Designing a minibinder for the beta sheet of CyaY

The surface this binder covers is a stretch of beta sheet on the iron-sulfur cluster assembly protein CyaY. It offers a hydrophobic patch of valine, isoleucine, alanine and tryptophan, with polar and charged residues around it. The binder is a helical miniprotein of 73 residues that lays its first and fourth helices across the sheet.

The target sequence: MSLTEARFHDLVDALQEALEDAFDASDLDLDLENSGGVLTVRFDNGSQLIFSRQEPLRQLWLAARSGGFHFDYDENAGGWVCDANGEALPAMLARLTREQAGCEVDFGAL

The starting binder: SNEENNFYVEEIVKLIKKLDPKNAPVLDRALKEYKEAKTKEEKRAVVEKYKEELADSPEFPMLAKVMMQLINQ

Co-folded model of the target and the binder:
């Protein structure tokens, strides 16, 4: 059974809150903006991570300096998984944040 | 700033074109006009224009939201 629209939005909202908490707990100098269901994270070097939602596909989309990525929510795993390669979102975020900001951020609570 | 925001919009357009190739020419035109717009008001006008031309696109509403958030930074 696919996600309902309401559950999809609840899951993305929960993810965005957890992301904000993770970045707020980091020692990075960055800006967070959450508006219209889109979360942007801007590092002090100007690069960004942009988390948007594609409701018709029930997907989380991530735009990063290295490219764009799509994630499906896996109810069995309890997390977001990249549709191209099966990688879990926390591992990808740790790598992308290291690449773009040069720092480690703990995404273990995702 | 504007160059970085244009980059992220372009990356998202690339993803959408893979999912909705019939609208690829219209999406390319929207991206070009977005990048060429010189003011926030002009960029907002591009978004509004293409809501009509891409009314059938299931992918465009998300792109429009991203574009508006980046404009309003």
């Amino acid at each position: 059974m696919s996600l309902t629209e309401a559950r999809f939005h609840d899951l993305v909202d929960a993810l965005q809150e957890a992301l904000e908490d993770a970045f707020d707990a980091s020692d990075l100098d960055l800006d967070l903006e959450n508006s219209g269901g889109v979360l942007t994270v801007r590092f002090d070097n100007g690069s960004q991570l942009i988390f948007s939602r594609q409701e018709p596909l029930r997907q989380l989309w991530l735009a990063a300096r290295s490219g764009g990525f799509h994630f499906d929510y896996d109810e069995n795993a309890g997390g977001w998984v990249c549709d191209a390669n099966g990688e879990a979102l926390p591992a990808m975020l740790a790598r992308l944040t290291r690449e773009q900001a040069g720092c480690e951020v703990d995404f273990g609570a995702l | 700033s504007n160059e970085e925001n244009n980059f992220y919009v372009e990356e998202i357009v690339k993803l959408i074109k893979k999912l909705d190739p019939k609208n690829a020419p219209v999406l390319d035109r929207a991206l070009k006009e977005y990048k060429e717009a010189k003011t926030k008001e002009e960029k907002r006008a591009v978004v509004e224009k293409y809501k009509e031309e891409l009314a059938d696109s299931p992918e465009f509403p998300m792109l429009a939201k991203v574009m508006m958030q980046l404009i309003n930074q």

On the binder's first helix, Tyr8 rests against the target's Gln48, Ile50, Ala63 and Ala64, while Leu15, Ile16 and Leu19 gather around the target's Trp61. The fourth helix runs from the target's Gln54, past Val38, toward Arg42. Each trial makes one swap in the baseline, meaning the best design so far. All structures and changes in binding here are predicted, not measured.

In the first trial, Met62Phe appears to compromise predicted binding. The binder's Met62, on the fourth helix, lies against the target's Ser52 and Trp61. The phenylalanine variant has no reliable modelled placement, so its contacts are unknown, but a rigid ring may fit poorly where a slim, flexible chain can adapt. Methionine stays.

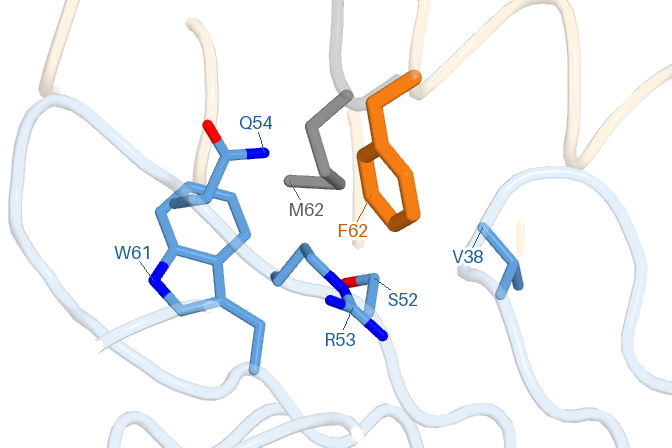
Met62Phe is shown with the old side chain in gray, the new one in orange, and the target's Val38, Ser52, Arg53, Gln54 and Trp61 in blue. These views use one predicted model apiece and draw its polar contacts as dashes; the discussion ignores those that don't recur across predictions.

Judged against the baseline, the Glu11Ile variant's predicted hold on the target is far firmer. Glutamate at this first-helix position only grazes the target's Gly67 and Gly68, whereas isoleucine settles onto Gly67. Glycine has no side chain, so it leaves the backbone accessible, and a nonpolar group probably covers that spot more comfortably than a charge that prefers water. Ile11 joins the baseline.

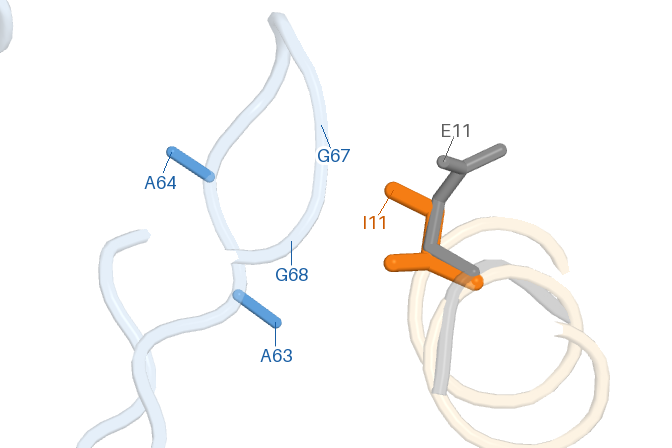
Glu11Ile is shown beside the target's Ala63, Ala64, Gly67 and Gly68.

Grafting Val66Ser onto the baseline greatly loosens its modelled grip. The binder's Val66, on the fourth helix, meets the target's Val38 in the hydrophobic patch. The serine variant cannot be positioned with confidence, but a small polar side chain would plausibly give up that packing and put a hydroxyl in greasy surroundings. Valine is kept.

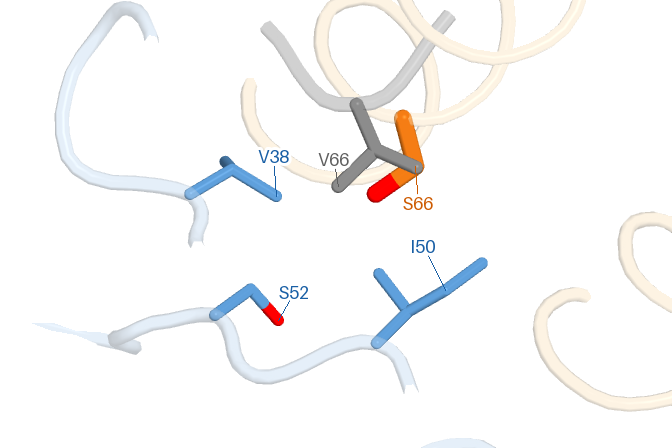
Val66Ser is shown with the target's Val38, Ile50 and Ser52.

By the predictions, Leu15Glu appears to boost binding. Leucine on the first helix touches the target's Trp61, Gly68 and His70. Glutamate keeps the contacts with both rings and adds a hydrogen bond to His70, while elsewhere the backbone of the binder's Glu59 gains a hydrogen bond to the target's Gln54. The benefit need not come from these bonds, since it could also reflect removing a leucine that suits the spot poorly. Glu15 is carried forward.

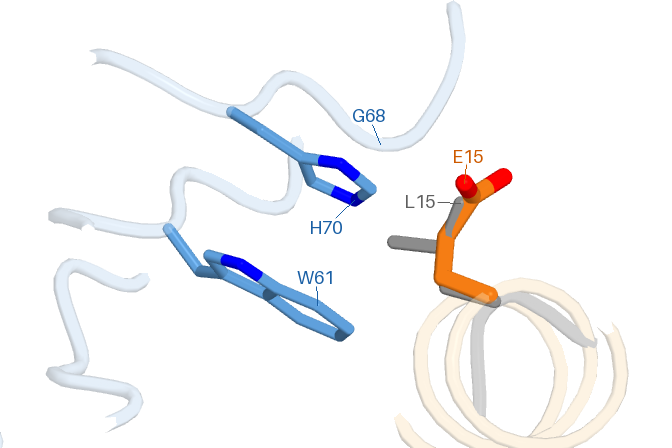
Leu15Glu is shown next to the target's Trp61, Gly68 and His70.

Compared with the baseline, the Ile11Gln variant has a looser computed hold. Glutamine still lies against the target's Gly67, though the backbone bond from the binder's Glu59 to the target's Gln54 disappears. Reaching Gly67 is apparently not enough, and the side chain's nonpolar character seems to matter. Isoleucine remains.

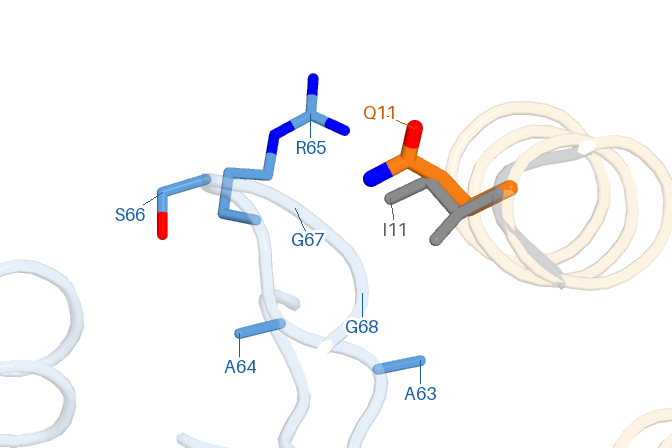
Ile11Gln is shown along the target's segment from Ala63 to Gly68.

Adding Gln73Asp to the baseline leaves its predicted grip about the same. The binder's terminal glutamine hydrogen bonds to the target's Arg42 and Gln48, and aspartate replaces those bonds with a salt bridge to Arg42. The binder's Leu19, Val66 and Gln69 also lose some packing. A charge pair at a chain end may be worth little more than what it displaces, and the swap is not kept.

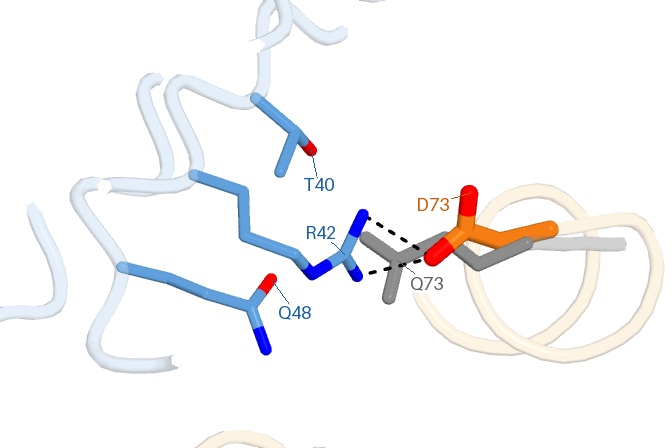
Gln73Asp is shown with the target's Thr40, Arg42 and Gln48.

As modelled, Ile12Pro appears to be neutral. Isoleucine on the first helix sits against the target's Ala63, while proline only brushes Trp61. The binder's Ile11 picks up the Ala63 contact, but its Glu4 and Tyr8 let go of the target's Arg65, and its Val66 leaves the target's Ile50. Proline also tends to strain a helix, so the contacts do not really explain this tolerance. Ile12 stays.

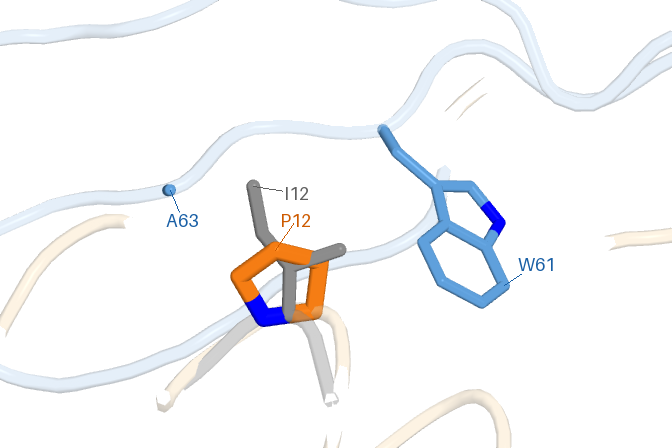
Ile12Pro is shown near the target's Trp61 and Ala63.

Set against the baseline, the Glu59Tyr variant is predicted to hold the target more firmly. Glutamate on the fourth helix leans on the target's Gln54 and bonds to it through the binder's backbone. Tyrosine preserves both interactions and extends to the target's Pro56 and Leu57. Its broad ring is a natural partner for those nonpolar side chains, which probably accounts for the gain. Tyr59 enters the baseline alongside Ile11 and Glu15.

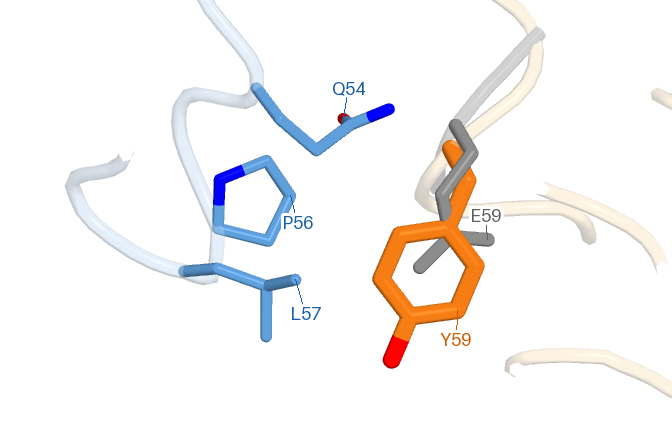
Glu59Tyr is shown beside the target's Gln54, Pro56 and Leu57.

Putting Met62Gln into the baseline leaves its computed grip essentially unchanged. Methionine now touches the target's Ser52, Arg53, Gln54 and Trp61. Glutamine, similarly slender and flexible, covers the same residues and adds hydrogen bonds to Ser52 and Gln54. Those bonds may only repay the cost of taking an amide out of water. The baseline keeps methionine.

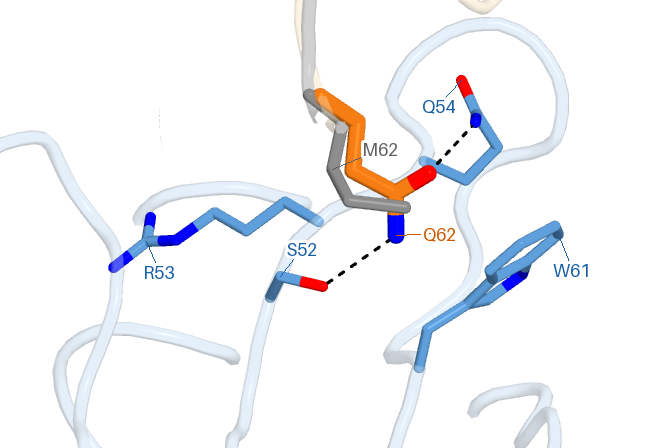
Met62Gln is shown with the target's Ser52, Arg53, Gln54 and Trp61.

In the calculations, Ile16Leu appears to make little difference to binding. Either isomer reaches from the first helix to the target's Trp61. Nearby, the binder's Glu15 and Leu19 gain contacts while its Glu4 and Ile12 lose them. The tryptophan seems indifferent to where this side chain branches, and isoleucine is retained.

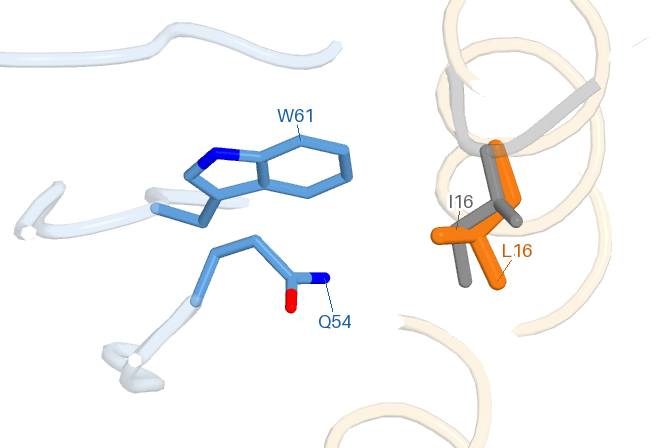
Ile16Leu is shown next to the target's Gln54 and Trp61.

Relative to the baseline, the Val66Trp variant's predicted hold is far looser. Valine nestles against the target's Val38 and Ile50. Tryptophan gives up Val38, spreads over Ile50, Ser52 and Ala63, and hydrogen bonds to Ser52. Meanwhile the binder's Tyr59 and Gln69 lose hydrogen bonds to the target's Gln54 and Ser35, respectively. Losses on both sides of the swap suggest that the bulky ring shifts the fourth helix out of position. Valine stays.

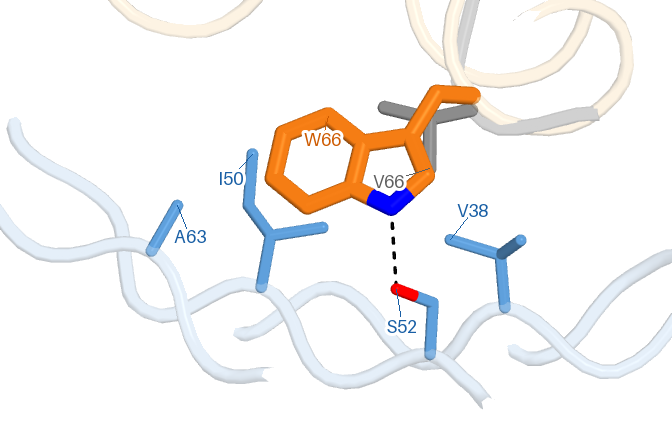
Val66Trp is shown among the target's Val38, Ile50, Ser52 and Ala63.

Grafting Leu70Phe onto the baseline leaves its modelled grip much as it was. Both side chains reach from the fourth helix to the target's Ile50. The binder's Glu15 gains a contact, its Ile12 loses one, and its Gln73 drops the bond to the target's Gln48. There seems to be room for a larger hydrophobic group here but no reward for it, so leucine remains.

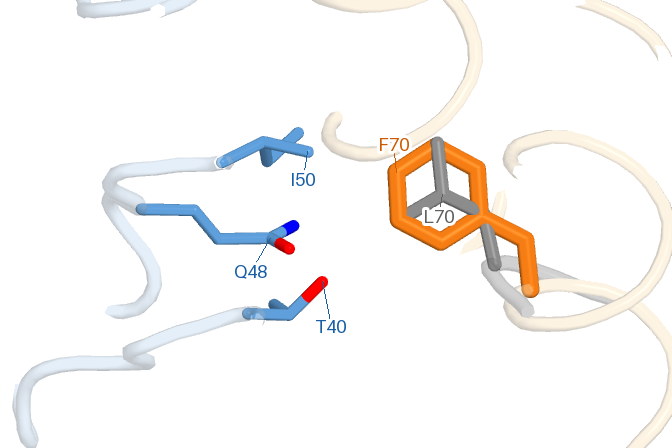
Leu70Phe is shown with the target's Thr40, Gln48 and Ile50.

According to the predictions, Gln73Tyr appears to be neutral. Glutamine's bonds to the target's Arg42 and Gln48 give way to a ring lying against Glu33 and Arg42, with a hydrogen bond to the backbone of Asp31. The binder's Asn5 also gains a bond to the target's Arg42. This looks like an even trade, and the swap is set aside.

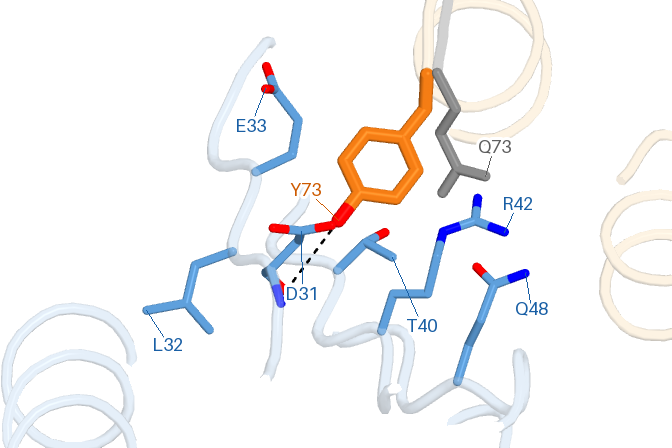
Gln73Tyr is shown near the target's Asp31, Glu33, Arg42 and Gln48.

Judged against the baseline, the Ile12Val variant's computed hold is neither firmer nor looser. Isoleucine touches the target's Trp61 and Ala63, which the shorter valine scarcely reaches. Some contacts along the binder's fourth helix also slip, while its Glu15 gains the target's Gly68. Together with the proline result, this suggests that packing at position 12 contributes little. The baseline is unchanged.

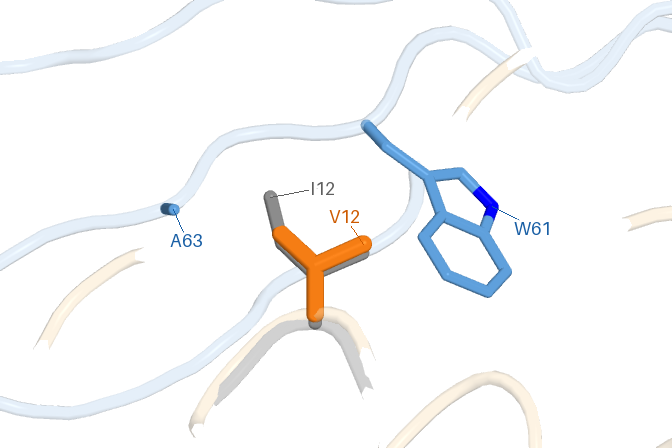
Ile12Val is shown beside the target's Trp61 and Ala63.

Introducing Glu15Gly leaves the baseline's predicted grip about the same. Glycine gives up the hydrogen bond to the target's His70 and nearly all contact with His70 and Trp61. That argues against the bond as the source of the earlier gain at this position. Being rid of leucine fits both results better, though the contacts do not show why. Glu15 stays.

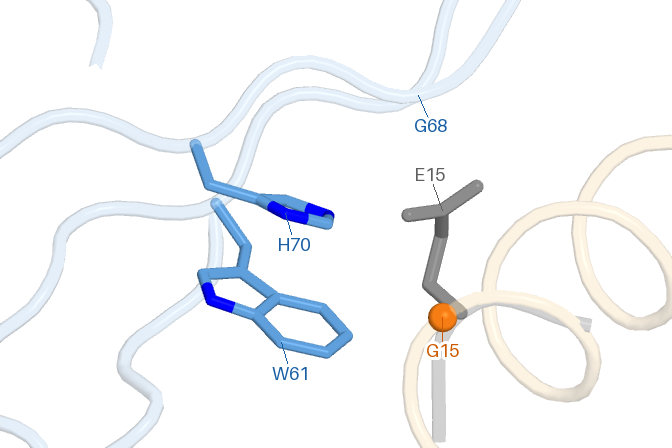
Glu15Gly is shown with the target's Trp61, Gly68 and His70.

As computed, Gln73Phe appears neither to help nor to harm binding. In place of glutamine's bonds to the target's Arg42 and Gln48, phenylalanine spreads across Asp31, Leu32, Glu33, Thr40 and Arg42, and bonds to Arg42 through its own backbone. The binder's Asn5, Tyr8 and Glu15 gain contacts too. Why all this brings no advantage is unclear, although a chain end may be too mobile to profit. Glutamine is kept.

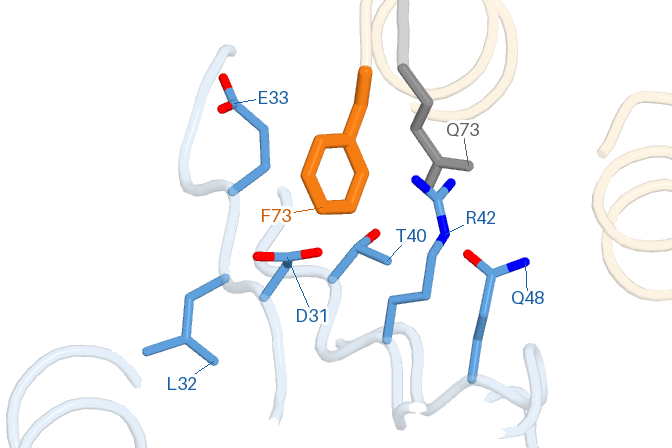
Gln73Phe is shown among the target's Asp31, Leu32, Glu33, Thr40, Arg42 and Gln48.

Next to the baseline, the Gln69Thr variant has a similar predicted hold. Glutamine on the fourth helix hydrogen bonds to the target's backbone at Glu33, Ser35 and Val38, and to the side chains of Ser35 and Thr40. The shorter threonine merely rests on Val38. The network may be worth less than it looks, because water can satisfy the same polar groups. Gln69 remains.

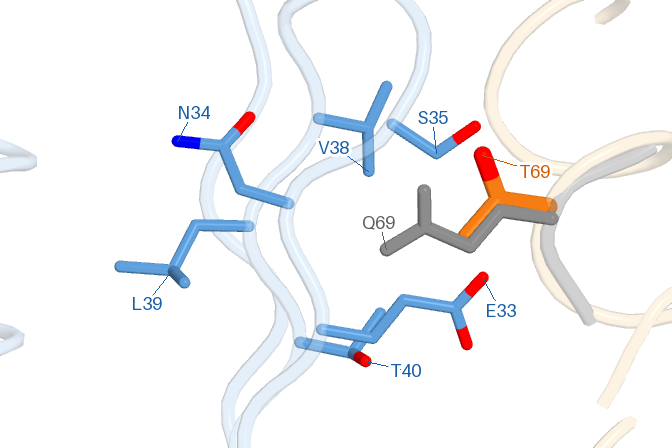
Gln69Thr is shown next to the target's Glu33, Ser35, Val38 and Thr40.

Adding Phe7Tyr to the baseline leaves its modelled grip effectively unchanged. Both rings extend from the first helix to the target's Arg65, and tyrosine adds a hydrogen bond to that residue's backbone. The binder's neighboring Tyr8 loses contact with the target's Ala63, which may offset any benefit. Phenylalanine stays.

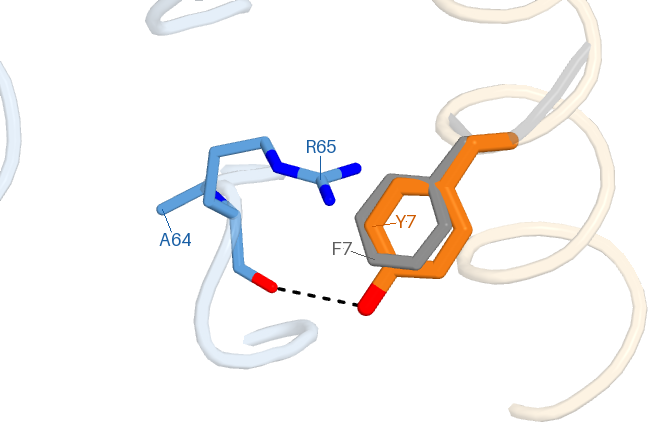
Phe7Tyr is shown beside the target's Ala64 and Arg65.

The best design of the series is Glu11Ile/Leu15Glu/Glu59Tyr. It is predicted to bind far better than the starting binder, and its interface is modelled with confidence.

Its sequence: SNEENNFYVEIIVKEIKKLDPKNAPVLDRALKEYKEAKTKEEKRAVVEKYKEELADSPYFPMLAKVMMQLINQ

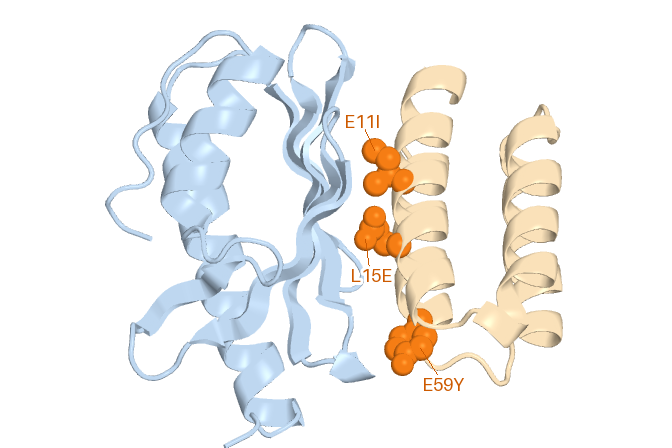
The whole complex shows the target in pale blue and the binder in pale orange, with the side chains of Glu11Ile/Leu15Glu/Glu59Tyr as orange spheres.

For this face of CyaY, the predictions favor nonpolar side chains sized to the surface beneath them. The clearest cases are a compact valine at binder position 66, over the target's Val38 and Ile50, and an isoleucine at binder position 11, over the target's Gly67. Binder position 59 benefits from a tyrosine ring that reaches the target's Pro56 and Leu57. Position 62 suits a flexible chain such as methionine or glutamine, and position 15 does better with glutamate than leucine, though glycine serves about as well as glutamate. The binder's Tyr8 and Leu19 also sit in the modelled interface, but no swap tests them.

The predictions argue against a small polar residue or a bulky ring at binder position 66, a rigid ring at 62, and glutamate or glutamine at 11. They tolerate the swaps tried at 7, 12, 16, 69, 70 and 73 without rewarding any. Extra hydrogen bonds and broader contact are unreliable guides here, and the computed preference is for well-fitted hydrophobic packing at a few positions.